# Designing a minibinder for a Cellulomonas marina sensory transduction regulator

This site poses a mixed chemical problem. The exposed edge of a β-strand offers backbone hydrogen bonds, the helices beside it offer small nonpolar side chains, and acidic and basic residues lie around both. A binder has to cover the nonpolar surface without stranding polar groups away from water. The target is a sensory transduction regulator from Cellulomonas marina, possibly just one domain of it, and the binder has 92 residues.

Target sequence: MARISTVSAEDVARSSDAVARSFVEESPAGWVSAELVYLELGKTGEMRAFTTGPDGRTVRVKMPMSTVDAFDSLRAAMFRPGEGAWFTATCRISAERRVSFNFDFDSEPAFSSEISLGHVLEEMQTYPRDDAHTPVWLADRLVAAREWEQRV

Starting binder sequence: MSEERAPRRAEVRSNLDEDGSVLEVRRTGSNGSVAYFALSAPIDIDDEEDARLLDAAMGPHDGTPEERAELRELARRLAEKHGTPLEIEEEE

The two are predicted to dock like this:
Amino acid sequence: MARISTVSAEDVARSSDAVARSFVEESPAGWVSAELVYLELGKTGEMRAFTTGPDGRTVRVKMPMSTVDAFDSLRAAMFRPGEGAWFTATCRISAERRVSFNFDFDSEPAFSSEISLGHVLEEMQTYPRDDAHTPVWLADRLVAAREWEQRV
Amino acid sequence: MSEERAPRRAEVRSNLDEDGSVLEVRRTGSNGSVAYFALSAPIDIDDEEDARLLDAAMGPHDGTPEERAELRELARRLAEKHGTPLEIEEEE
Repeated sequence: MARISTVSAEDVARSSDAVARSFVEESPAGWVSAELVYLELGKTGEMRAFTTGPDGRTVRVKMPMSTVDAFDSLRAAMFRPGEGAWFTATCRISAERRVSFNFDFDSEPAFSSEISLGHVLEEMQTYPRDDAHTPVWLADRLVAAREWEQRV
Repeated sequence: MSEERAPRRAEVRSNLDEDGSVLEVRRTGSNGSVAYFALSAPIDIDDEEDARLLDAAMGPHDGTPEERAELRELARRLAEKHGTPLEIEEEE
């Protein structure tokens, strides 16, 4: 019996809770809603956090390191062999203490900077996908990345 | 042109507090199907069965009839456990 599957299920529940709770506990007080965006591909990641106050004004804030760690753990826990891991997660926290998560497993993540071919290779080494679960943009990047690798 | 698969997506909503929570799940399979259910039940992240339902709800799916049926069965078991109604909506 594989302990990985049992630990993975518990890790998903605890990591998703930790994302929201760590942000509530460690972010500056005074907001009524928040939006957290986490992107990862290979060893590169990008995080954005926004809070909205009672006056309706939205400001960008620093995502706490505990929240970043929780997102990273959540991604690892949600991985399924052959199916990959999500590239983009959004967590929304509202004034009514409602929490929502949105996961996109396949769309090209909207990084603010160009992604290196090395990170594409790292992603497939760490979180492999079979062909049926490899979107076209990723498949194209993999062809280019393997050609790049062969030059070495 | 029309052979491109849809992005797999999952949306999960719950309360931060454990009292009176509602679990709503909406997911889109690579075949373009959309599945939705809503369950008025307290989700206990320390309960193994509740954790497995949340994991299944958040995981990647293609939207096959088999995958949708498995998710529905987990949701039905949770609803029965708590004696609460379960709302399900599916699209082809």

Structures and outcomes here are computed, not measured, so every effect on binding reflects a computational interface score rather than an experiment.

In the starting model, the binder's first strand pairs with the target's backbone from Arg97 to Phe105. Its first helix lies across target Ala9, Val12 and Ala13, and the following loop reaches target Arg80 and Glu83. Each round makes one or more swaps in the current lead, the best design so far, and is compared with it.

## Round 1: P60I

Binder Pro60, in the loop after the first helix, rests against target Arg80, Glu83 and Phe105. With isoleucine in its place, the design ranks far lower.

Ile60 only grazes Arg80. Binder His61 picks up contacts nearby, but the salt bridges from binder Arg8 to target Glu83 and from binder Asp55 to target Arg80 disappear. Proline's rigid ring probably holds the loop in a shape that fits this corner.

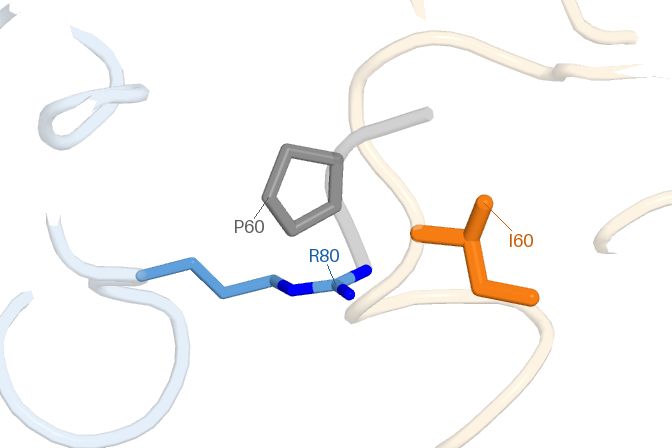
P60I beside target Arg80, with the old binder laid onto the new pose; close-ups show the old side chain in gray, the new one in orange and target residues in blue. Dashes in these pictures mark polar contacts in a single prediction; the description keeps to bonds found in a majority of the models.

## Round 2: L54Y

Leu54, on the binder's first helix, packs against target Ala13. Swapping it for tyrosine leaves the ranking essentially unchanged, so leucine stays.

Tyr54 touches the same alanine, and binder Leu16 gains packing with target Arg21. There seems to be room for a ring here, but little for it to add.

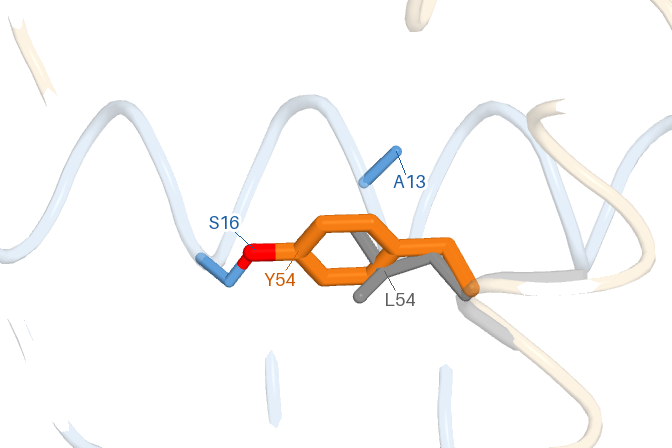
L54Y with target Ala13 and Ser16.

## Round 3: R8K, R9V and R13Y

Binder Arg8, just before the first strand, forms salt bridges with target Glu83 and Asp106, hydrogen-bonds to the backbone at Glu83, Phe105 and Asp106, and packs on Phe105, Asp106 and His133. On the strand, binder Arg9 pairs with target Asp104, and binder Arg13 lies against target Ser100. Replacing them with lysine, valine and tyrosine, respectively, brings a large predicted loss.

The variant has no reliable pose from which to read contacts. Removing positive charge beside an acidic patch is a plausible cause, but this round cannot separate the swaps.

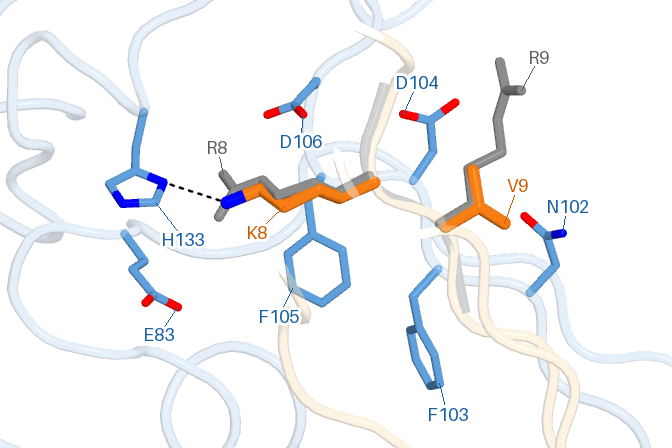
R8K and R9V with target Glu83, Asn102 through Asp106, and His133.

## Round 4: R8A

This round changes only binder Arg8, which links target Glu83 and Asp106. The alanine variant ranks far below the current lead.

Again the model cannot place the binder with confidence. Alanine keeps the backbone groups but has neither charge nor reach, which suggests that the arginine side chain helps fix the whole pose.

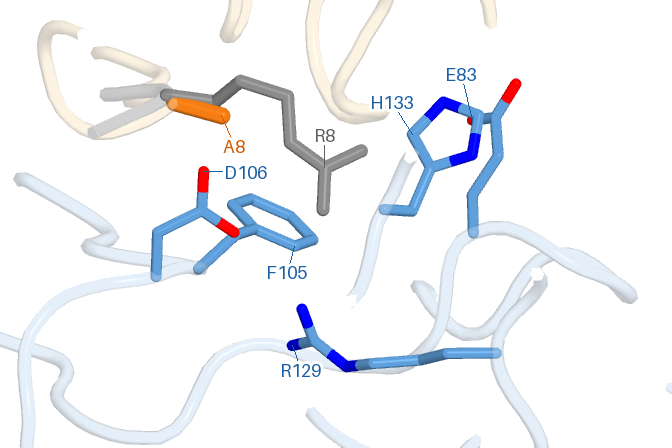
R8A with target Glu83, Phe105, Asp106, Arg129 and His133.

## Round 5: P60R

Arginine replaces binder Pro60 and its packing against target Arg80, Glu83 and Phe105. The predicted loss is large.

Arg60 hydrogen-bonds to the backbone of target Met78 and lies against Arg80, bringing like charges together. Repulsion may contribute, but uncharged isoleucine also fares badly. Both replacements give up Glu83 and Phe105, so losing proline's fit is the likelier shared cause.

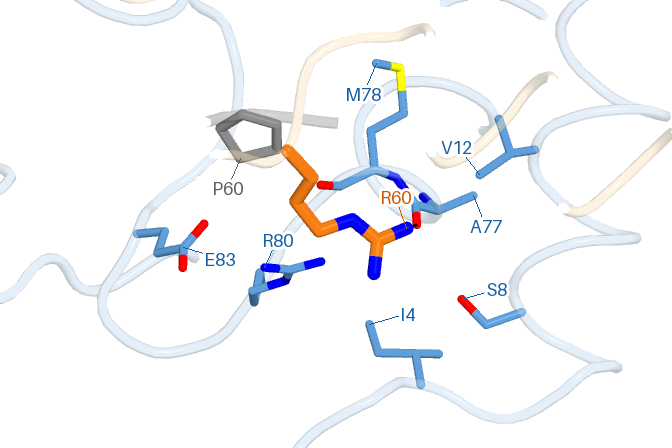
P60R with target Val12, Met78, Arg80 and Glu83 among the surrounding residues.

## Round 6: R8K

Lysine alone now replaces binder Arg8, the residue that touches target Glu83, Phe105, Asp106 and His133. This design also ranks much lower.

Lys8 keeps the backbone bonds to Phe105 and Asp106 and the salt bridge to Asp106, but loses Glu83 and His133. Positive charge is apparently not enough: arginine's longer side chain ends in a flat guanidinium group that can donate hydrogen bonds in several directions. This swap could by itself account for much of the loss in round 3.

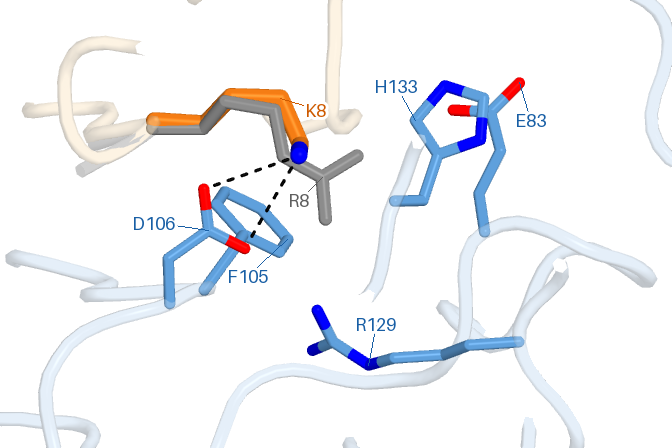
R8K with target Glu83, Phe105, Asp106, Arg129 and His133.

## Round 7: A10S

Ala10, in the binder's first strand, makes a backbone hydrogen bond with target Phe103. Serine here gives a predicted gain, and the variant becomes the current lead.

Ser10 keeps that bond and adds no new contact, while binder Met58 loses its packing on target Val12 and Met78. The contacts do not explain the gain, although serine is generally somewhat better suited to a β-strand than alanine.

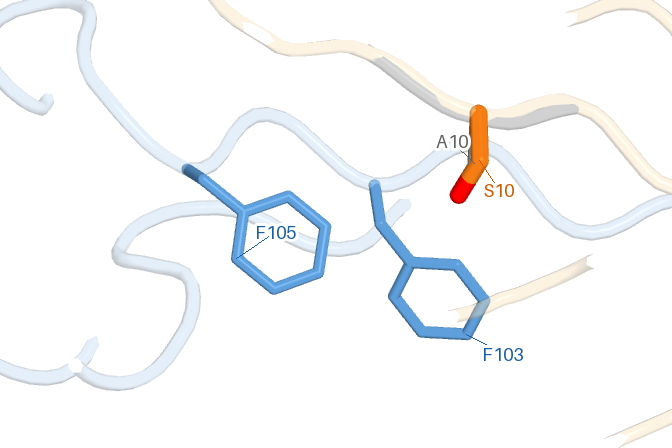
A10S with target Phe103 and Phe105.

## Round 8: R8K, R9N and R13K

In the current lead, binder Arg8 still spans target Glu83 and Asp106, binder Arg9 reaches target Asp104 and Ser107, and binder Arg13 touches target Ser100. They become lysine, asparagine and lysine. Together the swaps cause a steep predicted loss.

No dependable pose emerges. Since R8K is costly alone, the result says little about binder positions 9 and 13.

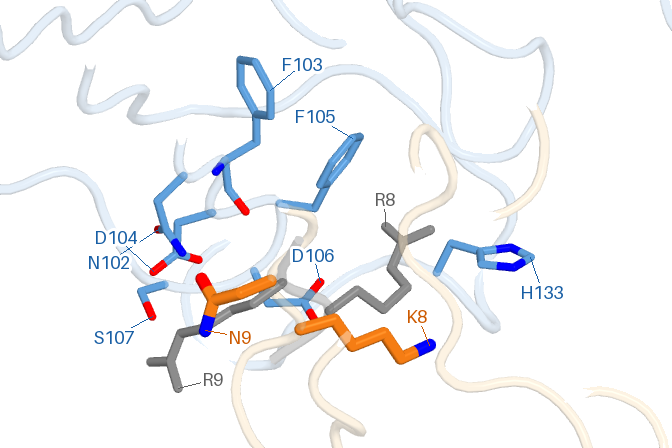
R8K and R9N with target Asn102 through Ser107, and His133.

## Round 9: R13M, E48R and A51F

Binder Arg13 lies on target Ser100. In the binder's first helix, Glu48 only brushes target Glu10, while Ala51 packs on target Ala9 and Glu10. With methionine, arginine and phenylalanine at these positions, the design ranks far lower.

Met13 adds packing on target Arg98, Arg48 finds no stable partner, and Phe51 touches the same residues as alanine. Elsewhere, binder Ile45 slips off target Asp17 and binder Asp55 off target Val12. A bulky ring may wedge the helices apart, though no swap is tested alone.

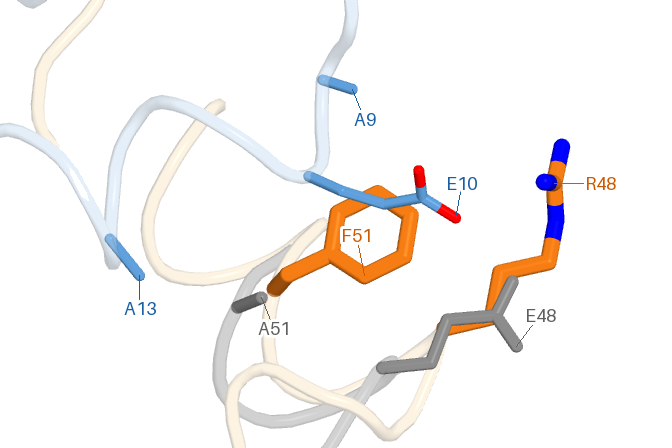
A51F and E48R with target Ala9, Glu10 and Ala13.

## Round 10: E11F

Glu11, on the binder's strand, makes only glancing contact with target Phe101 and Asn102. Phenylalanine in its place ranks lower.

Phe11 packs on target Ser100 and other packing appears elsewhere, so the contacts offer no clear reason for the loss. A nonpolar ring may simply be a poor match for the polar side chains on this face of the strand.

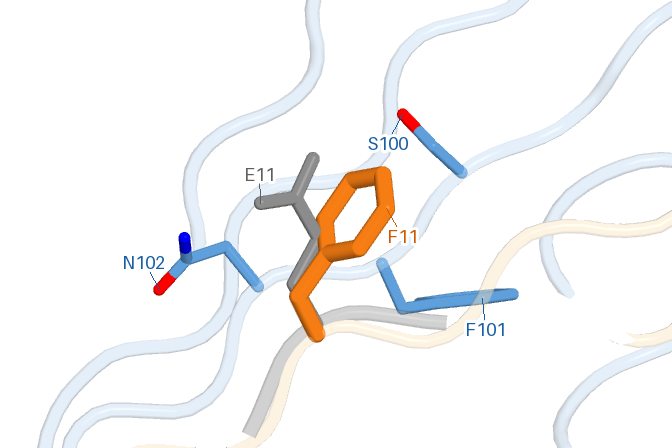
E11F with target Ser100, Phe101 and Asn102.

## Round 11: M58I

Met58, on the binder's first helix, packs against target Ser16, Phe101 and Phe103. An isoleucine swap produces no appreciable predicted change, and methionine is kept.

Ile58 holds on to Phe103 and trades the other partners for target Val12 and Met78. This mostly nonpolar pocket seems to accept either medium-sized hydrophobic side chain.

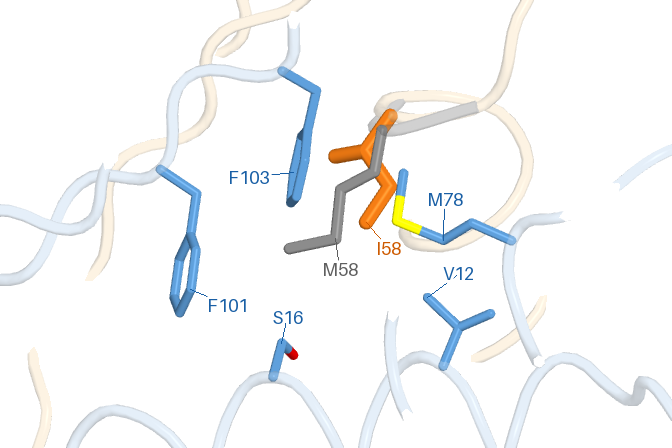
M58I with target Val12, Ser16, Met78, Phe101 and Phe103.

## Round 12: N15S

Binder Asn15, at the end of the first strand, packs on target Arg98. The serine variant ranks higher and takes over as the current lead, with A10S retained.

Ser15 hydrogen-bonds to the backbone of target Arg97, and binder Asp17 gains packing against that arginine. The short polar side chain probably helps secure this end of the strand pairing.

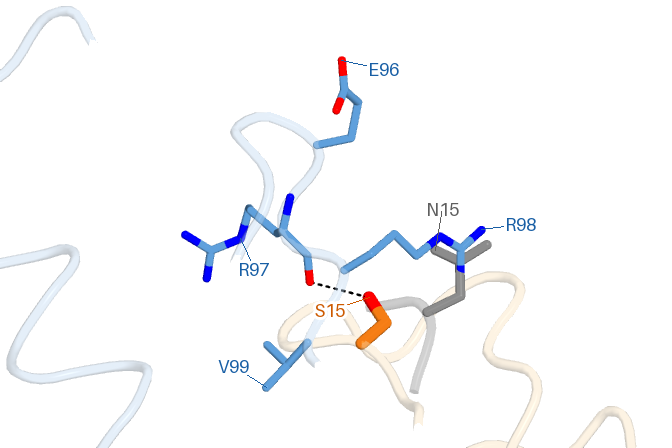
N15S with target Glu96, Arg97, Arg98 and Val99.

## Round 13: S14Q, E18P and D55A

Binder Ser14 makes a backbone hydrogen bond with target Val99, and binder Glu18, in a loop, has no lasting target contact. Binder Asp55 packs on target Ala9 and Val12 and forms a salt bridge with Arg80. Changing them to glutamine, proline and alanine yields a predicted gain, and all three swaps enter the current lead.

Gln14 keeps the backbone bond, and Pro18 stays clear of the target. Ala55 gives up the salt bridge but retains the packing, adds target Ile4 and hydrogen-bonds to Arg80 through its backbone. A methyl group may suit this nonpolar patch better than a carboxylate, and proline may stiffen its loop, but the gain belongs to the set.

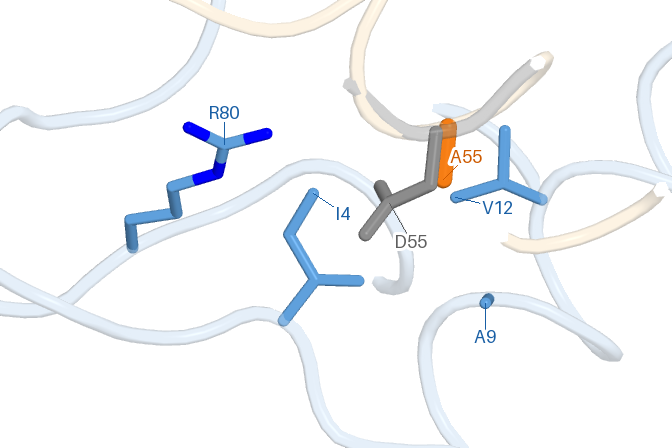
D55A with target Ile4, Ala9, Val12 and Arg80.

## Round 14: P7S, E48L and A51L

Binder Pro7 skims target Asp104, Asp106 and Ser107. Binder Glu48 now hydrogen-bonds to target Thr6, and binder Ala51 sits on target Ala9 and Glu10. Serine at position 7 and leucine at the other two send the design far lower in the ranking.

Ser7 gains hydrogen bonds to the residues proline skimmed. However, Leu48 cannot hydrogen-bond to Thr6, Leu51 shifts from Ala9 toward target Ala13, and binder Ile45 loses that alanine. As in round 9, crowding at position 51 is a possible cause, but both rounds also replace Glu48 and make a further swap.

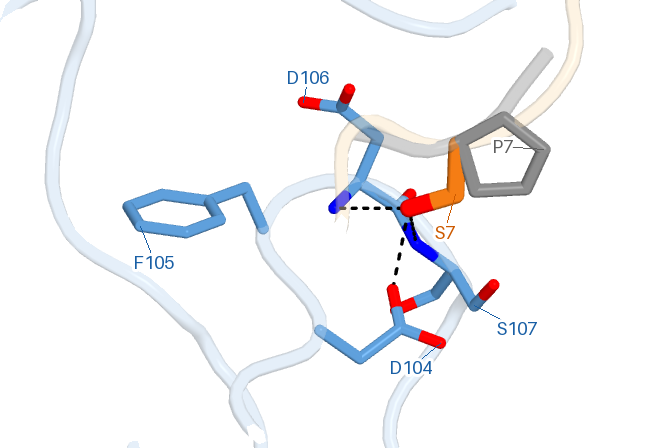
P7S with target Asp104, Phe105, Asp106 and Ser107.

## Round 15: R8Y

Tyrosine replaces binder Arg8, which still bridges target Glu83 and Asp106 and packs on Phe105 and His133. A large predicted loss follows.

The model finds no convincing pose. Tyrosine is large and can hydrogen-bond, but it cannot form those salt bridges. Taken with alanine and lysine, it suggests that the position needs both arginine's charge and its shape.

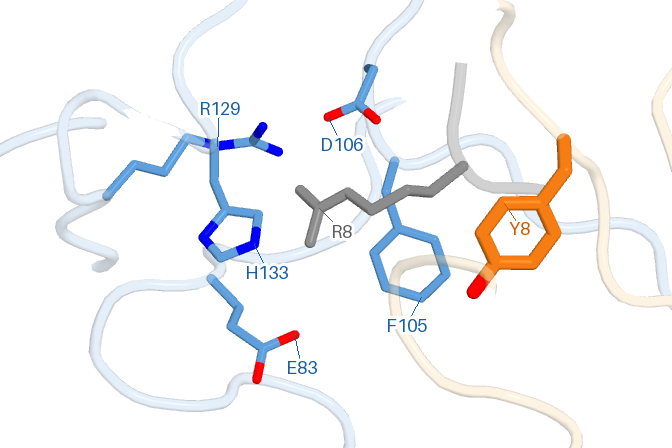
R8Y with target Glu83, Phe105, Asp106, Arg129 and His133, the variant laid onto the earlier design's pose.

## Round 16: M58Y

Binder Met58, lying against target Ser16, Phe101 and Phe103, becomes tyrosine. The design ranks below the current lead.

Tyr58 packs on target Val12, Ser16, Met78 and Phe103 and hydrogen-bonds to Ser16, but leaves Phe101. Isoleucine leaves Phe101 too without penalty, so that is unlikely to be the reason. The rigid ring or its partly buried hydroxyl may fit the pocket poorly.

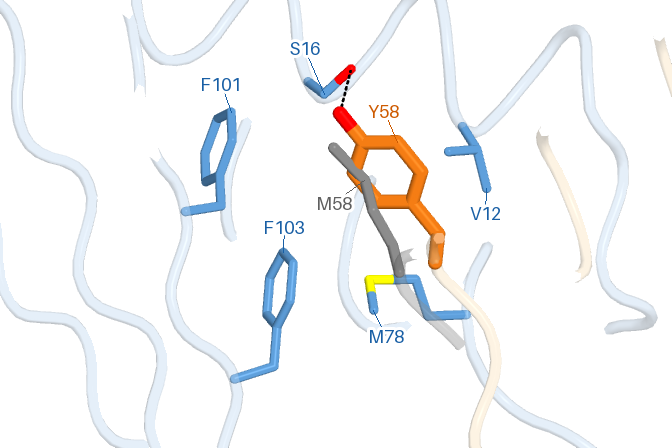
M58Y with target Val12, Ser16, Met78, Phe101 and Phe103.

## Round 17: A55T

Binder Ala55 nestles against target Ile4, Ala9 and Val12, with a backbone hydrogen bond to Arg80. Threonine here comes with a predicted loss.

Thr55 keeps everything but Ile4, and binder Arg52 loses its hydrogen bond to target Thr6. A branched, polar side chain is probably less comfortable than alanine, both within a helix and against this patch.

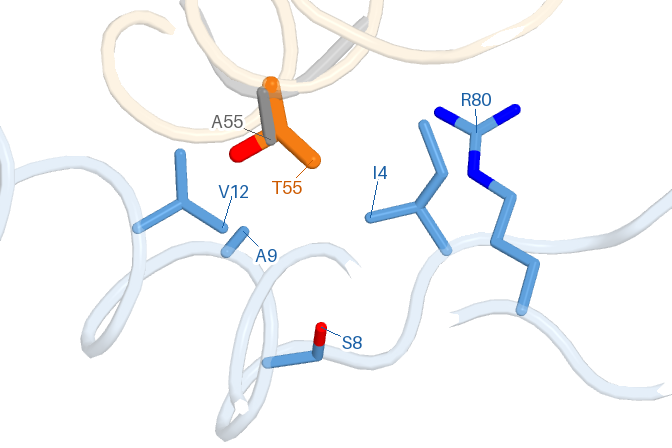
A55T with target Ile4, Ser8, Ala9, Val12 and Arg80.

## Round 18: I45W

Ile45, in the loop before the binder's first helix, packs on target Ala13 and Asp17. The tryptophan variant ranks lower.

Despite its size, Trp45 hardly reaches Ala13 and loses Asp17, and the bond from binder Arg52 to target Thr6 again disappears. The broad ring seems unable to settle where the compact isoleucine sits.

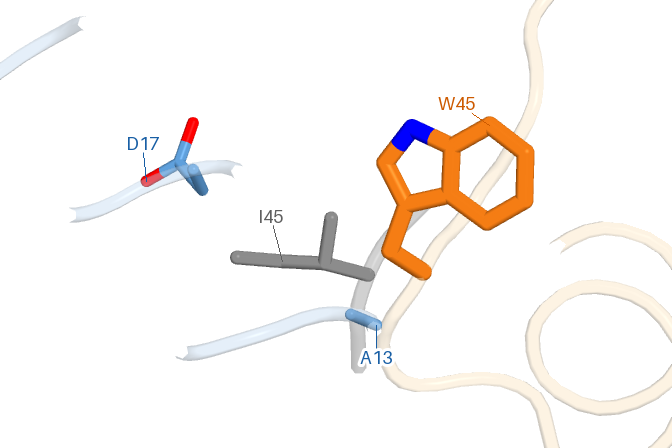
I45W with target Ala13 and Asp17.

## The final design

The best design overall is the lead from round 13, carrying A10S, S14Q, N15S, E18P and D55A. It ranks far higher than the start, and its interface is predicted with confidence.

Final binder sequence: MSEERAPRRSEVRQSLDPDGSVLEVRRTGSNGSVAYFALSAPIDIDDEEDARLLAAAMGPHDGTPEERAELRELARRLAEKHGTPLEIEEEE

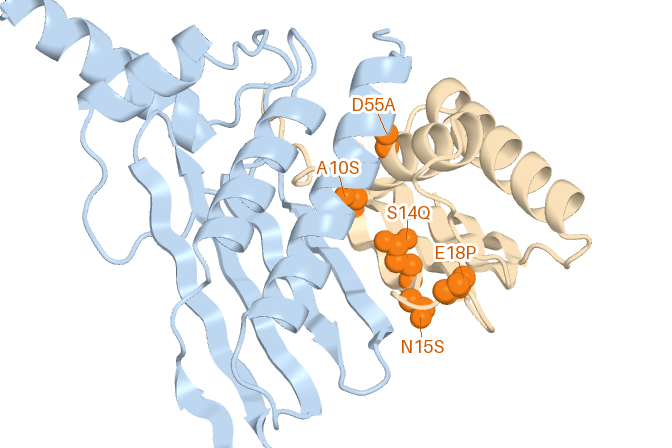
The final complex, with the target in pale blue, the binder in pale orange and side chains that differ from the start as orange spheres.

## What this target wants from a binder

The predictions favor a strand that pairs with the target's exposed edge, through backbone bonds from binder positions 8, 10, 12, 14 and 16 to target Phe105, Phe103, Phe101, Val99 and Arg97. They are strictest about binder Arg8, which spans target Glu83 and Asp106, and binder Pro60, which fits against target Arg80, Glu83 and Phe105. Every tested replacement of either brings a large predicted loss.

Along the binder's strand, serine is favored at positions 10 and 15, and glutamate over phenylalanine at 11. The salt bridges from binder Arg9, Asp17 and Asp46 to target Asp104, Arg97 and Arg14 persist in the final model, though none is tested alone.

Against the target's helices, the predictions favor compact nonpolar binder side chains: alanine at 55, isoleucine at 45, and methionine or isoleucine at 58. Position 54 accepts leucine or tyrosine. Keeping Glu48 and Ala51 is prudent, although that evidence comes only from combined swaps. The changes to avoid are lysine as a stand-in for Arg8, threonine at 55, and aromatic rings at 11, 45 and 58, even where they add contacts.